A protein surface that mixes aromatic and aliphatic side chains with charged ones poses a double problem: a binder must shield nonpolar groups from water while compensating any polar group that it buries along with them. The site considered here is such a surface, on a GrxC glutaredoxin-related protein from an uncultured Caudovirales phage, and the binder is a nanobody (VHH). Every structure and every verdict on binding below comes from computation, not from experiment.

The target sequence is: MIEVYGKDGCNYCTLAQKLLDEKKISYDYIKLGVDITSEEFKEKFPGQKTVPVIVAHGMKVGGYTELVDYIEETSGGYGEQQL

The starting nanobody sequence is: QVQLVESGGGSVQAGGSLRLSCAASGNISKVSNLGWFRQAPGKEREGVAALWLGDSGHYYADSVKGRFTVSLDNAKNTVYLQMNSLKPEDTALYYCAALEVSRYKDSNRNYLTFYWGQGTQVTVSA

Predicted complex (target, then binder):
Amino acid sequence: MIEVYGKDGCNYCTLAQKLLDEKKISYDYIKLGVDITSEEFKEKFPGQKTVPVIVAHGMKVGGYTELVDYIEETSGGYGEQQL
Amino acid sequence: QVQLVESGGGSVQAGGSLRLSCAASGNISKVSNLGWFRQAPGKEREGVAALWLGDSGHYYADSVKGRFTVSLDNAKNTVYLQMNSLKPEDTALYYCAALEVSRYKDSNRNYLTFYWGQGTQVTVSA
């Protein structure tokens, strides 16, 4: 499951959702102040100052630019990389 | 490059416990996540538990919360998955995974690399 933590008025949050929609990758959108309080968000992500935050299958990927790279590498899954 | 070697899988009766180990080696200085995934027959690979090393955060899938514990021994660069109160639905091939964040040399862009172990089988009998 891909989770996108975001808020209204966040351009990169909108871009993240559009990218996932375009690629037909399912995700949960978790809105600060609606689905999670600011206090709960700070507890889950200590020191996080920006949105979006993308967690892919339990791995904290980062923000929008890291989501782009994640999708290129894995097509929304895990991809296989060999040494 | 990062190399991951899992061990500790096996067969156990429901209610039993197992401890999986994953030794990480190579250039691990840029690894940002260490964790465990699993894949049961006919199902997609799912995240089980992970440590987010940059901010000391963690993740547990809802199905394993309270039963599984992920931990790291920094001296050995080894991540563990302690699995208690095992159920038949925990039967799967368990993979250790590492996520490395690297920066493109000439930009502010980051890119992500996943490293995977070969997997260790866990089988839980009723």
């Amino acid at each position: 499951m891909i989770e996108v933590y975001g808020k209204d008025g966040c351009n990169y949050c909108t871009l993240a959702q559009k990218l996932l929609d375009e690629k037909k990758i399912s995700y949960d959108y978790i809105k600060l102040g609606v689905d999670i309080t600011s206090e709960e968000f700070k507890e889950k992500f200590p020191g996080q100052k920006t949105v979006p935050v993308i967690v892919a299958h339990g791995m904290k990927v980062g923000g929008y630019t890291e989501l782009v790279d994640y999708i290129e590498e894995t097509s929304g899954g895990y991809g296989e990389q060999q040494l | 490059q990062v190399q991951l070697v899992e061990s500790g899988g096996g067969s156990v009766q429901a209610g039993g416990s197992l401890r999986l180990s994953c030794a990480a080696s190579g250039n691990i200085s840029k690894v940002s996540n260490l964790g465990w995934f699993r894949q049961a027959p006919g199902k997609e690979r799912e995240g089980v538990a992970a440590l987010w090393l940059g901010d000391s955060g963690h993740y547990y899938a809802d199905s394993v919360k309270g039963r599984f514990t992920v931990s790291l021994d920094n001296a050995k660069n080894t991540v563990y998955l302690q699995m208690n109160s095992l159920k038949p639905e925990d039967t799967a091939l368990y993979y250790c995974a590492a996520l490395e964040v690297s920066r493109y040399k000439d930009s502010n862009r980051n890119y992500l690399t996943f490293y995977w172990g070969q997997g260790t089988q866990v089988t839980v009998s009723a």

Numbering runs sequentially along each chain, without an antibody scheme. In the starting model, the binder's CDR1 meets target Met59 and Lys60, its CDR2 reaches the region around target Phe45 and Gly58, and its CDR3 lies along the acidic helix carrying target Tyr70. Framework residues cover target Tyr78. Each design makes one substitution in the reference, meaning the best design so far, and is compared with it.

The first design, p.Phe114Glu, is predicted to bind worse than the starting nanobody. In the reference, Phe114 of CDR3 rests against target Tyr70 and Thr74, whereas the variant cannot be placed with confidence. Glutamate probably sacrifices that packing while bringing negative charge toward an already acidic helix.

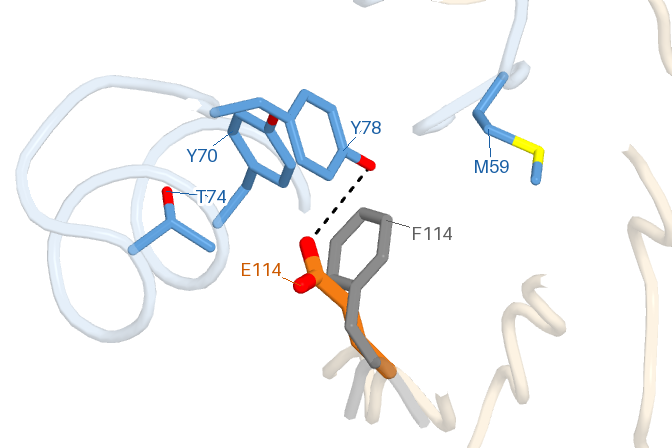
Close-up of p.Phe114Glu, with the old side chain in gray, the new one in orange and target Met59, Tyr70, Thr74 and Tyr78 in blue. Dashes in these pictures mark polar contacts in a single prediction; some don't hold up in repeat predictions, and the text doesn't count them.

With p.Ala97Arg, at the base of CDR3, the nanobody is predicted to bind far worse. The alanine only grazes target Met59, and no reliable arrangement emerges with arginine. A plausible reading is that the position has no room for a long, charged side chain.

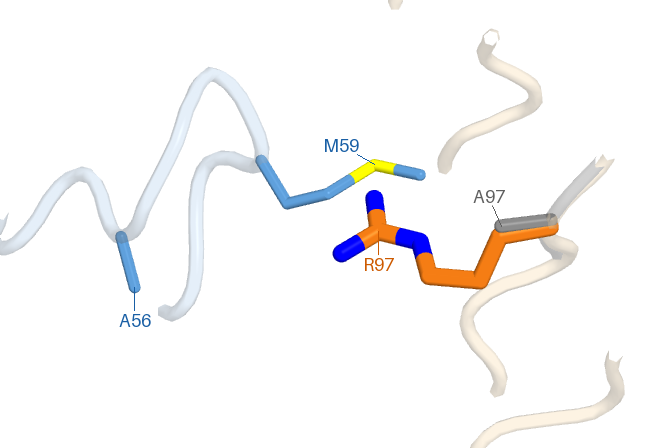
The p.Ala97Arg variant laid onto the reference pose, beside target Ala56 and Met59.

Predicted binding is essentially unchanged by p.Thr113Asp, and the reference stands. This CDR3 threonine has no persistent contact with the target, while the aspartate lies near the like charge of target Glu73. Exposure to water may soften the repulsion.

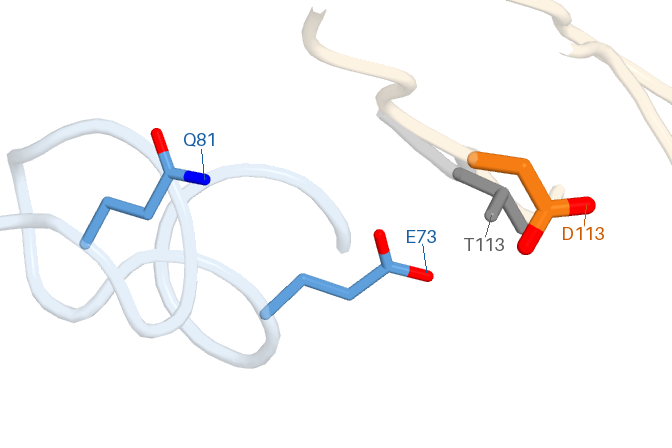
The p.Thr113Asp substitution with target Glu73 and Gln81.

The design carrying p.Asn33Leu is predicted to bind far worse. Asn33 of CDR1 lies against target Met59 and hydrogen-bonds to the backbone of target Lys60. Leucine is similar in size but lacks the amide, so the missing hydrogen bond is a likely cause, although the variant's own contacts are uncertain.

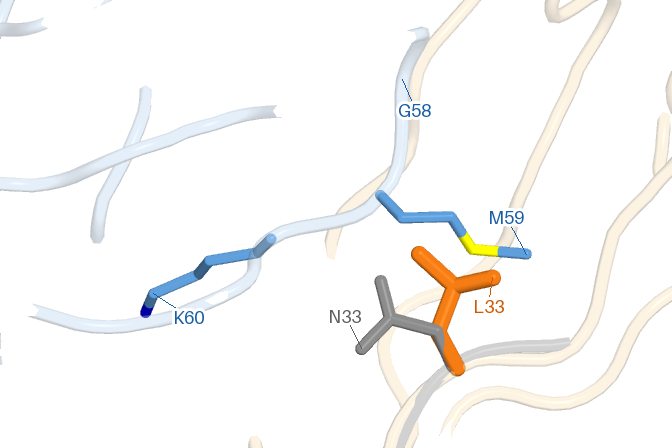
The p.Asn33Leu variant superimposed on the reference pose, with target Gly58, Met59 and Lys60.

At the same position, p.Asn33Tyr is also predicted to bind far worse, and it yields no dependable model of the complex. Tyrosine can form hydrogen bonds, but its hydroxyl sits at the end of a bulky ring. Both results suggest that the backbone of target Lys60 calls for a short polar partner.

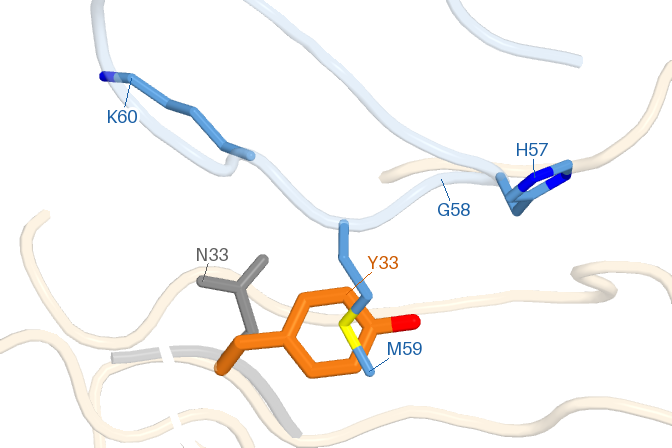
The p.Asn33Tyr variant overlaid on the reference pose, near target His57, Gly58, Met59 and Lys60.

In CDR2, p.Tyr59Arg gives a design predicted to bind worse. The binder's tyrosine lies over target Gly58, where the absence of a side chain lets a flat ring approach the backbone. Flexible, charged arginine may cover this spot less well, though its placement is unresolved.

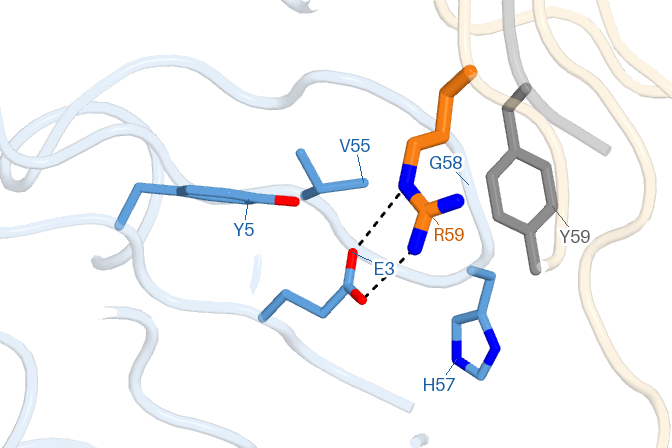
The p.Tyr59Arg substitution with target Glu3, Tyr5, Val55, His57 and Gly58.

Far worse binding is predicted for p.Trp52Thr. Trp52 of CDR2 nestles against target Phe45, Val55 and Lys60 and donates a hydrogen bond to the backbone of target Gly58. The variant has no well-defined binding mode, presumably because threonine is too small to span this patch.

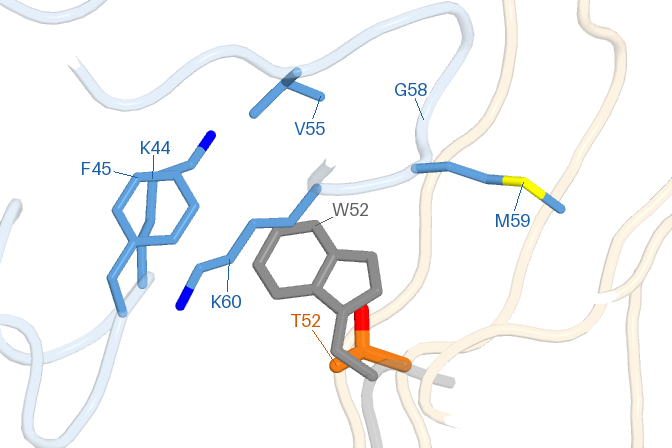
The p.Trp52Thr substitution among target Phe45, Val55, Gly58 and Lys60.

The p.Trp52Glu design is likewise predicted to bind far worse. Glutamate could in principle pair with target Lys60, but no trustworthy model supports such a pairing. Exchanging a large ring for a carboxylate beside target Phe45 and Val55 probably loses packing and adds a desolvation cost.

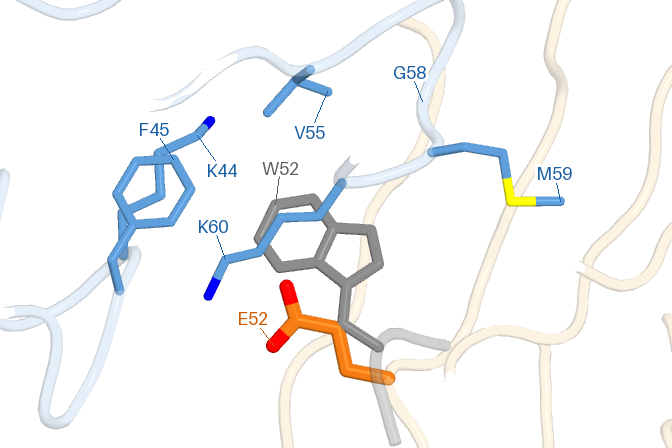
The p.Trp52Glu variant laid onto the reference pose, with target Phe45, Val55, Gly58 and Lys60.

Introducing p.Asp55Phe into CDR2 leaves the nanobody predicted to bind worse. The aspartate touches target Pro46 and forms a salt bridge with target Lys60, while the phenylalanine's contacts cannot be assigned. Either lost charge or added bulk could be responsible, and this design alone does not separate them.

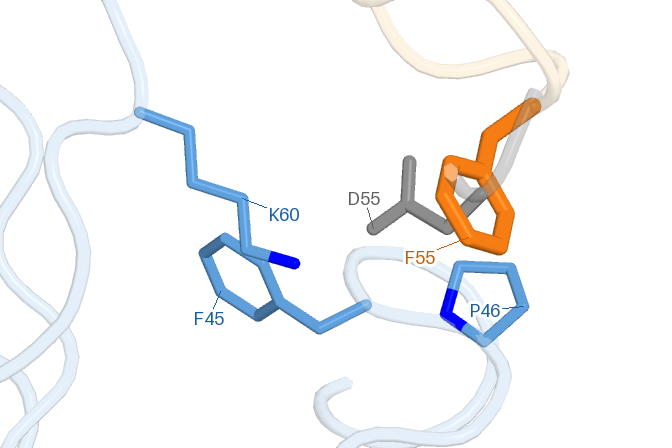
The p.Asp55Phe substitution beside target Phe45, Pro46 and Lys60.

For p.Trp52Leu, the prediction is far worse binding. Leucine preserves the hydrophobic character that tryptophan presents to target Phe45 and Val55, yet the complex is no longer modelled with confidence. Hydrophobicity alone therefore seems insufficient here.

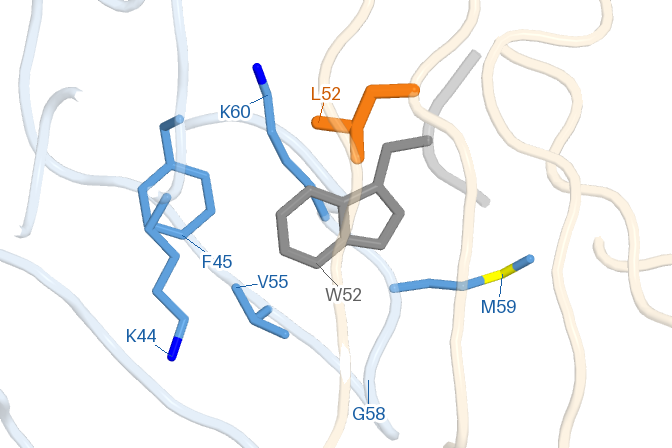
The p.Trp52Leu substitution facing target Phe45, Val55, Gly58 and Lys60.

The design with p.Trp52Phe is predicted to bind better and becomes the reference. Phenylalanine keeps the contacts with target Phe45 and Lys60, trades Val55 for Met59, and gives up the hydrogen bond to Gly58. Set against threonine, glutamate and leucine, it suggests that an aromatic ring matters more than that bond.

The interface also shifts elsewhere. Binder His58 now meets target Glu43 and forms a backbone-to-backbone hydrogen bond with target Lys44. Binder Asn110 and Leu112 release target Glu66, and Asn110 gains a backbone hydrogen bond with target Asp69. Part of the benefit may thus come from the smaller ring letting the nanobody settle differently.

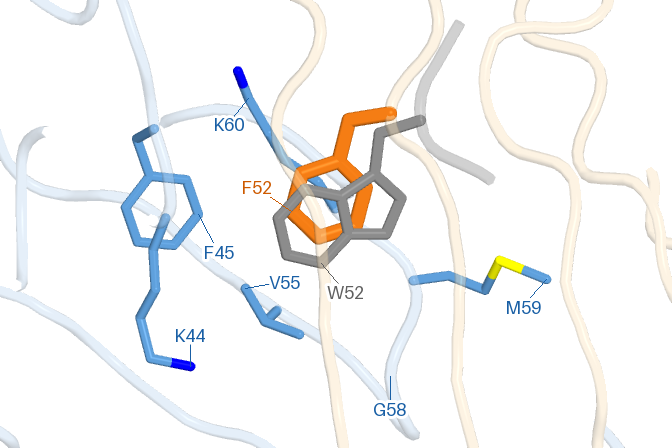
The p.Trp52Phe substitution with target Lys44, Phe45, Val55, Gly58, Met59 and Lys60.

Against this reference, p.Phe114Arg is predicted to bind far worse. Binder Phe114 now sits among target Met59, Tyr70 and Tyr78, and the arginine variant finds no convincing placement. Since charges of both signs are disfavored, the position appears to need nonpolar packing, despite the acidic residues nearby.

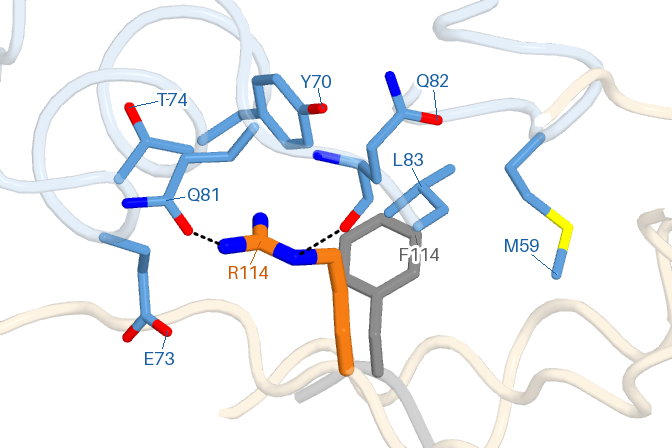
The p.Phe114Arg substitution near target Met59, Tyr70, Glu73 and Thr74.

The p.Arg109His design is predicted to bind about as well as the reference and is not carried forward. In CDR3, the arginine's salt bridge with target Glu72 gives way to histidine hydrogen bonds with target Asp69 and Glu73, plus packing against Asp69 and Glu72. The two ways of engaging the helix seem roughly equivalent.

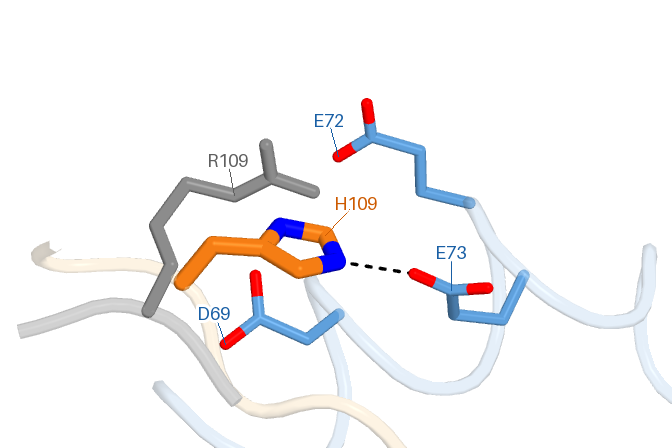
The p.Arg109His substitution alongside target Asp69, Glu72 and Glu73.

With p.His58Ser in CDR2, the nanobody is predicted to bind worse. Serine retains the main-chain hydrogen bond with target Lys44 but loses the histidine's contact with target Glu43. The imidazole ring therefore seems to contribute something beyond the backbone pairing.

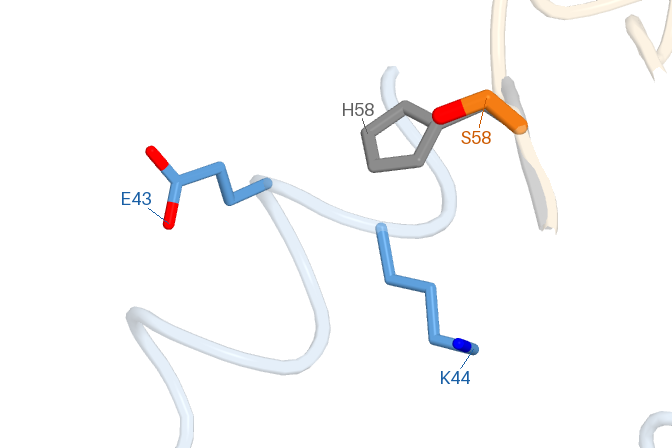
The p.His58Ser substitution next to target Glu43 and Lys44.

Better binding is predicted for p.Leu112Tyr, which joins p.Trp52Phe in the reference. The CDR3 leucine leans on target Asp69, Tyr70 and Glu73, while tyrosine keeps Asp69 and Tyr70 and reaches Val61 in place of Glu73. The longer aromatic side chain may bridge the target's helix and strand more effectively, enough to outweigh a lost hydrogen bond between binder Asn110 and target Asp69.

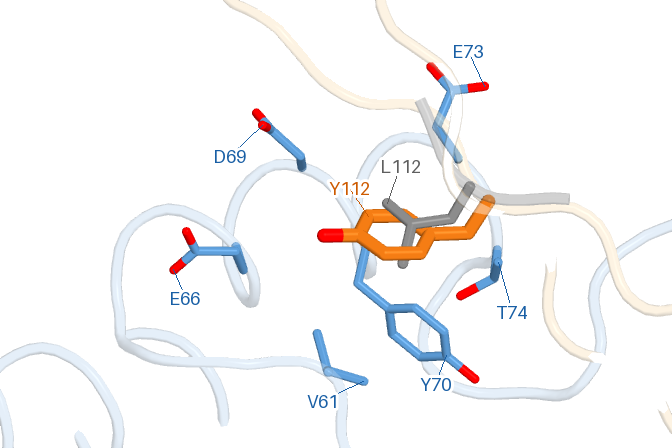
The p.Leu112Tyr substitution among target Val61, Asp69, Tyr70 and Glu73.

The p.Asp55Ser substitution makes little difference to predicted binding, so aspartate stays. The salt bridge with target Lys60 disappears, serine merely brushes target Pro46, and binder Phe52 loses contact with target Met59. The bridge thus appears dispensable in this background, which points to bulk or hydrophobicity as the likelier problem with phenylalanine at position 55.

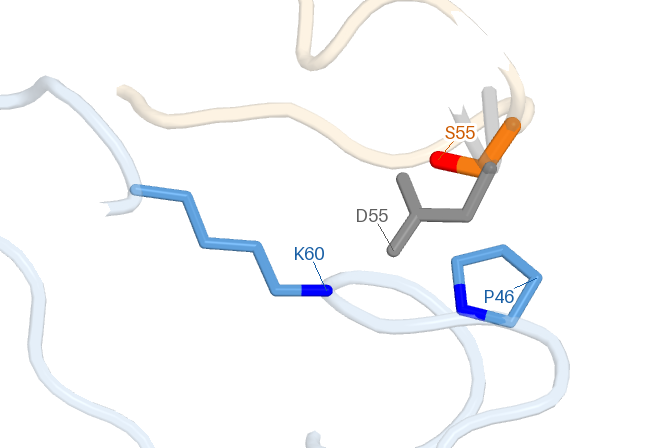
The p.Asp55Ser substitution with target Pro46 and Lys60.

The design bearing p.Ala50Pro is predicted to bind far worse. This alanine at the start of CDR2 makes only glancing contact with target Gly58 and Met59, and the variant cannot be reliably positioned, so contacts do not explain the loss. Proline, which restricts the backbone and lacks an amide hydrogen, may distort the strand leading to binder Phe52.

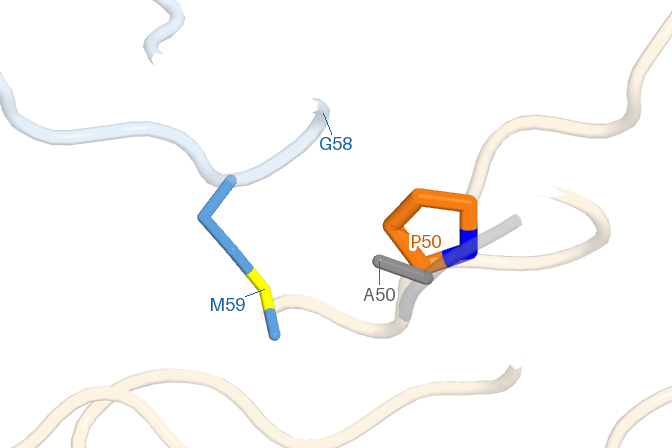
The p.Ala50Pro substitution beside target Gly58 and Met59.

With p.Tyr111His, the nanobody is predicted to bind better, and the substitution is kept. The CDR3 tyrosine simply rests against target Glu73, whereas histidine hydrogen-bonds to it. A compact hydrogen-bond donor plausibly suits this carboxylate better, even though binder Arg45 loses a backbone hydrogen bond with target Tyr78.

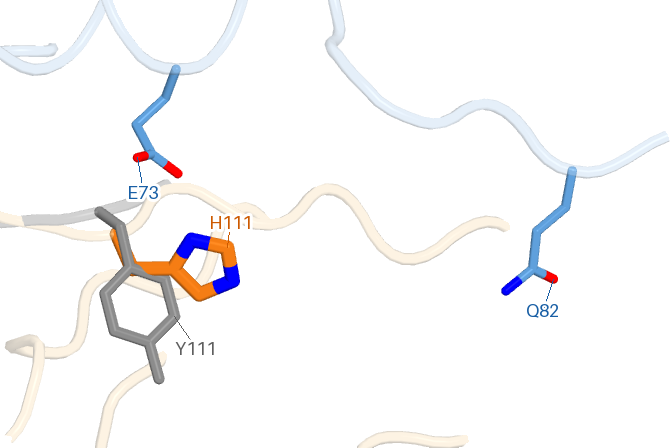
The p.Tyr111His substitution near target Glu73 and Gln82.

The best design overall combines p.Trp52Phe, p.Leu112Tyr and p.Tyr111His. It is predicted to bind far better than the starting nanobody, and its interface is modelled with confidence.

Its sequence is: QVQLVESGGGSVQAGGSLRLSCAASGNISKVSNLGWFRQAPGKEREGVAALFLGDSGHYYADSVKGRFTVSLDNAKNTVYLQMNSLKPEDTALYYCAALEVSRYKDSNRNHYTFYWGQGTQVTVSA

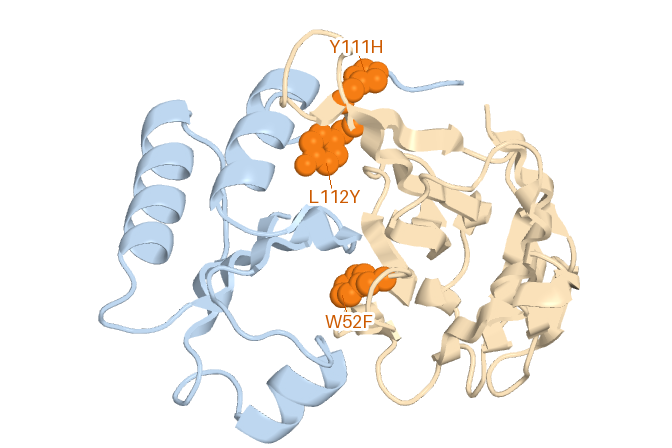
The whole final complex, with the target in pale blue, the binder in pale orange and the side chains that differ from the start as orange spheres.

Taken together, the predictions favor a binder that surrounds target Met59 and its neighbors with aromatic rings. At binder position 52, facing target Phe45 and Lys60, phenylalanine is preferred to tryptophan, and both are much preferred to the nonaromatic residues tried. Binder Phe114 covers target Met59, Tyr70 and Tyr78, and binder Tyr112 extends from the helix to target Val61. Rings are also favored at binder His58 and Tyr59, over target Glu43 and Gly58 respectively. Framework Phe37 and Trp116 contact target Tyr78, although their contribution is untested.

Among polar contacts, the predictions favor a short amide at binder position 33 for the backbone of target Lys60, and histidine at position 111 for target Glu73. Salt bridges seem less decisive, since binder positions 55 and 109 accept serine and histidine respectively. The changes to avoid, on these predictions, are charge in place of the rings at binder positions 52, 59 and 114, leucine or tyrosine at 33, a bulky hydrophobe at 55, and proline at 50 or arginine at 97, where alanine is strongly favored despite scarcely reaching the target.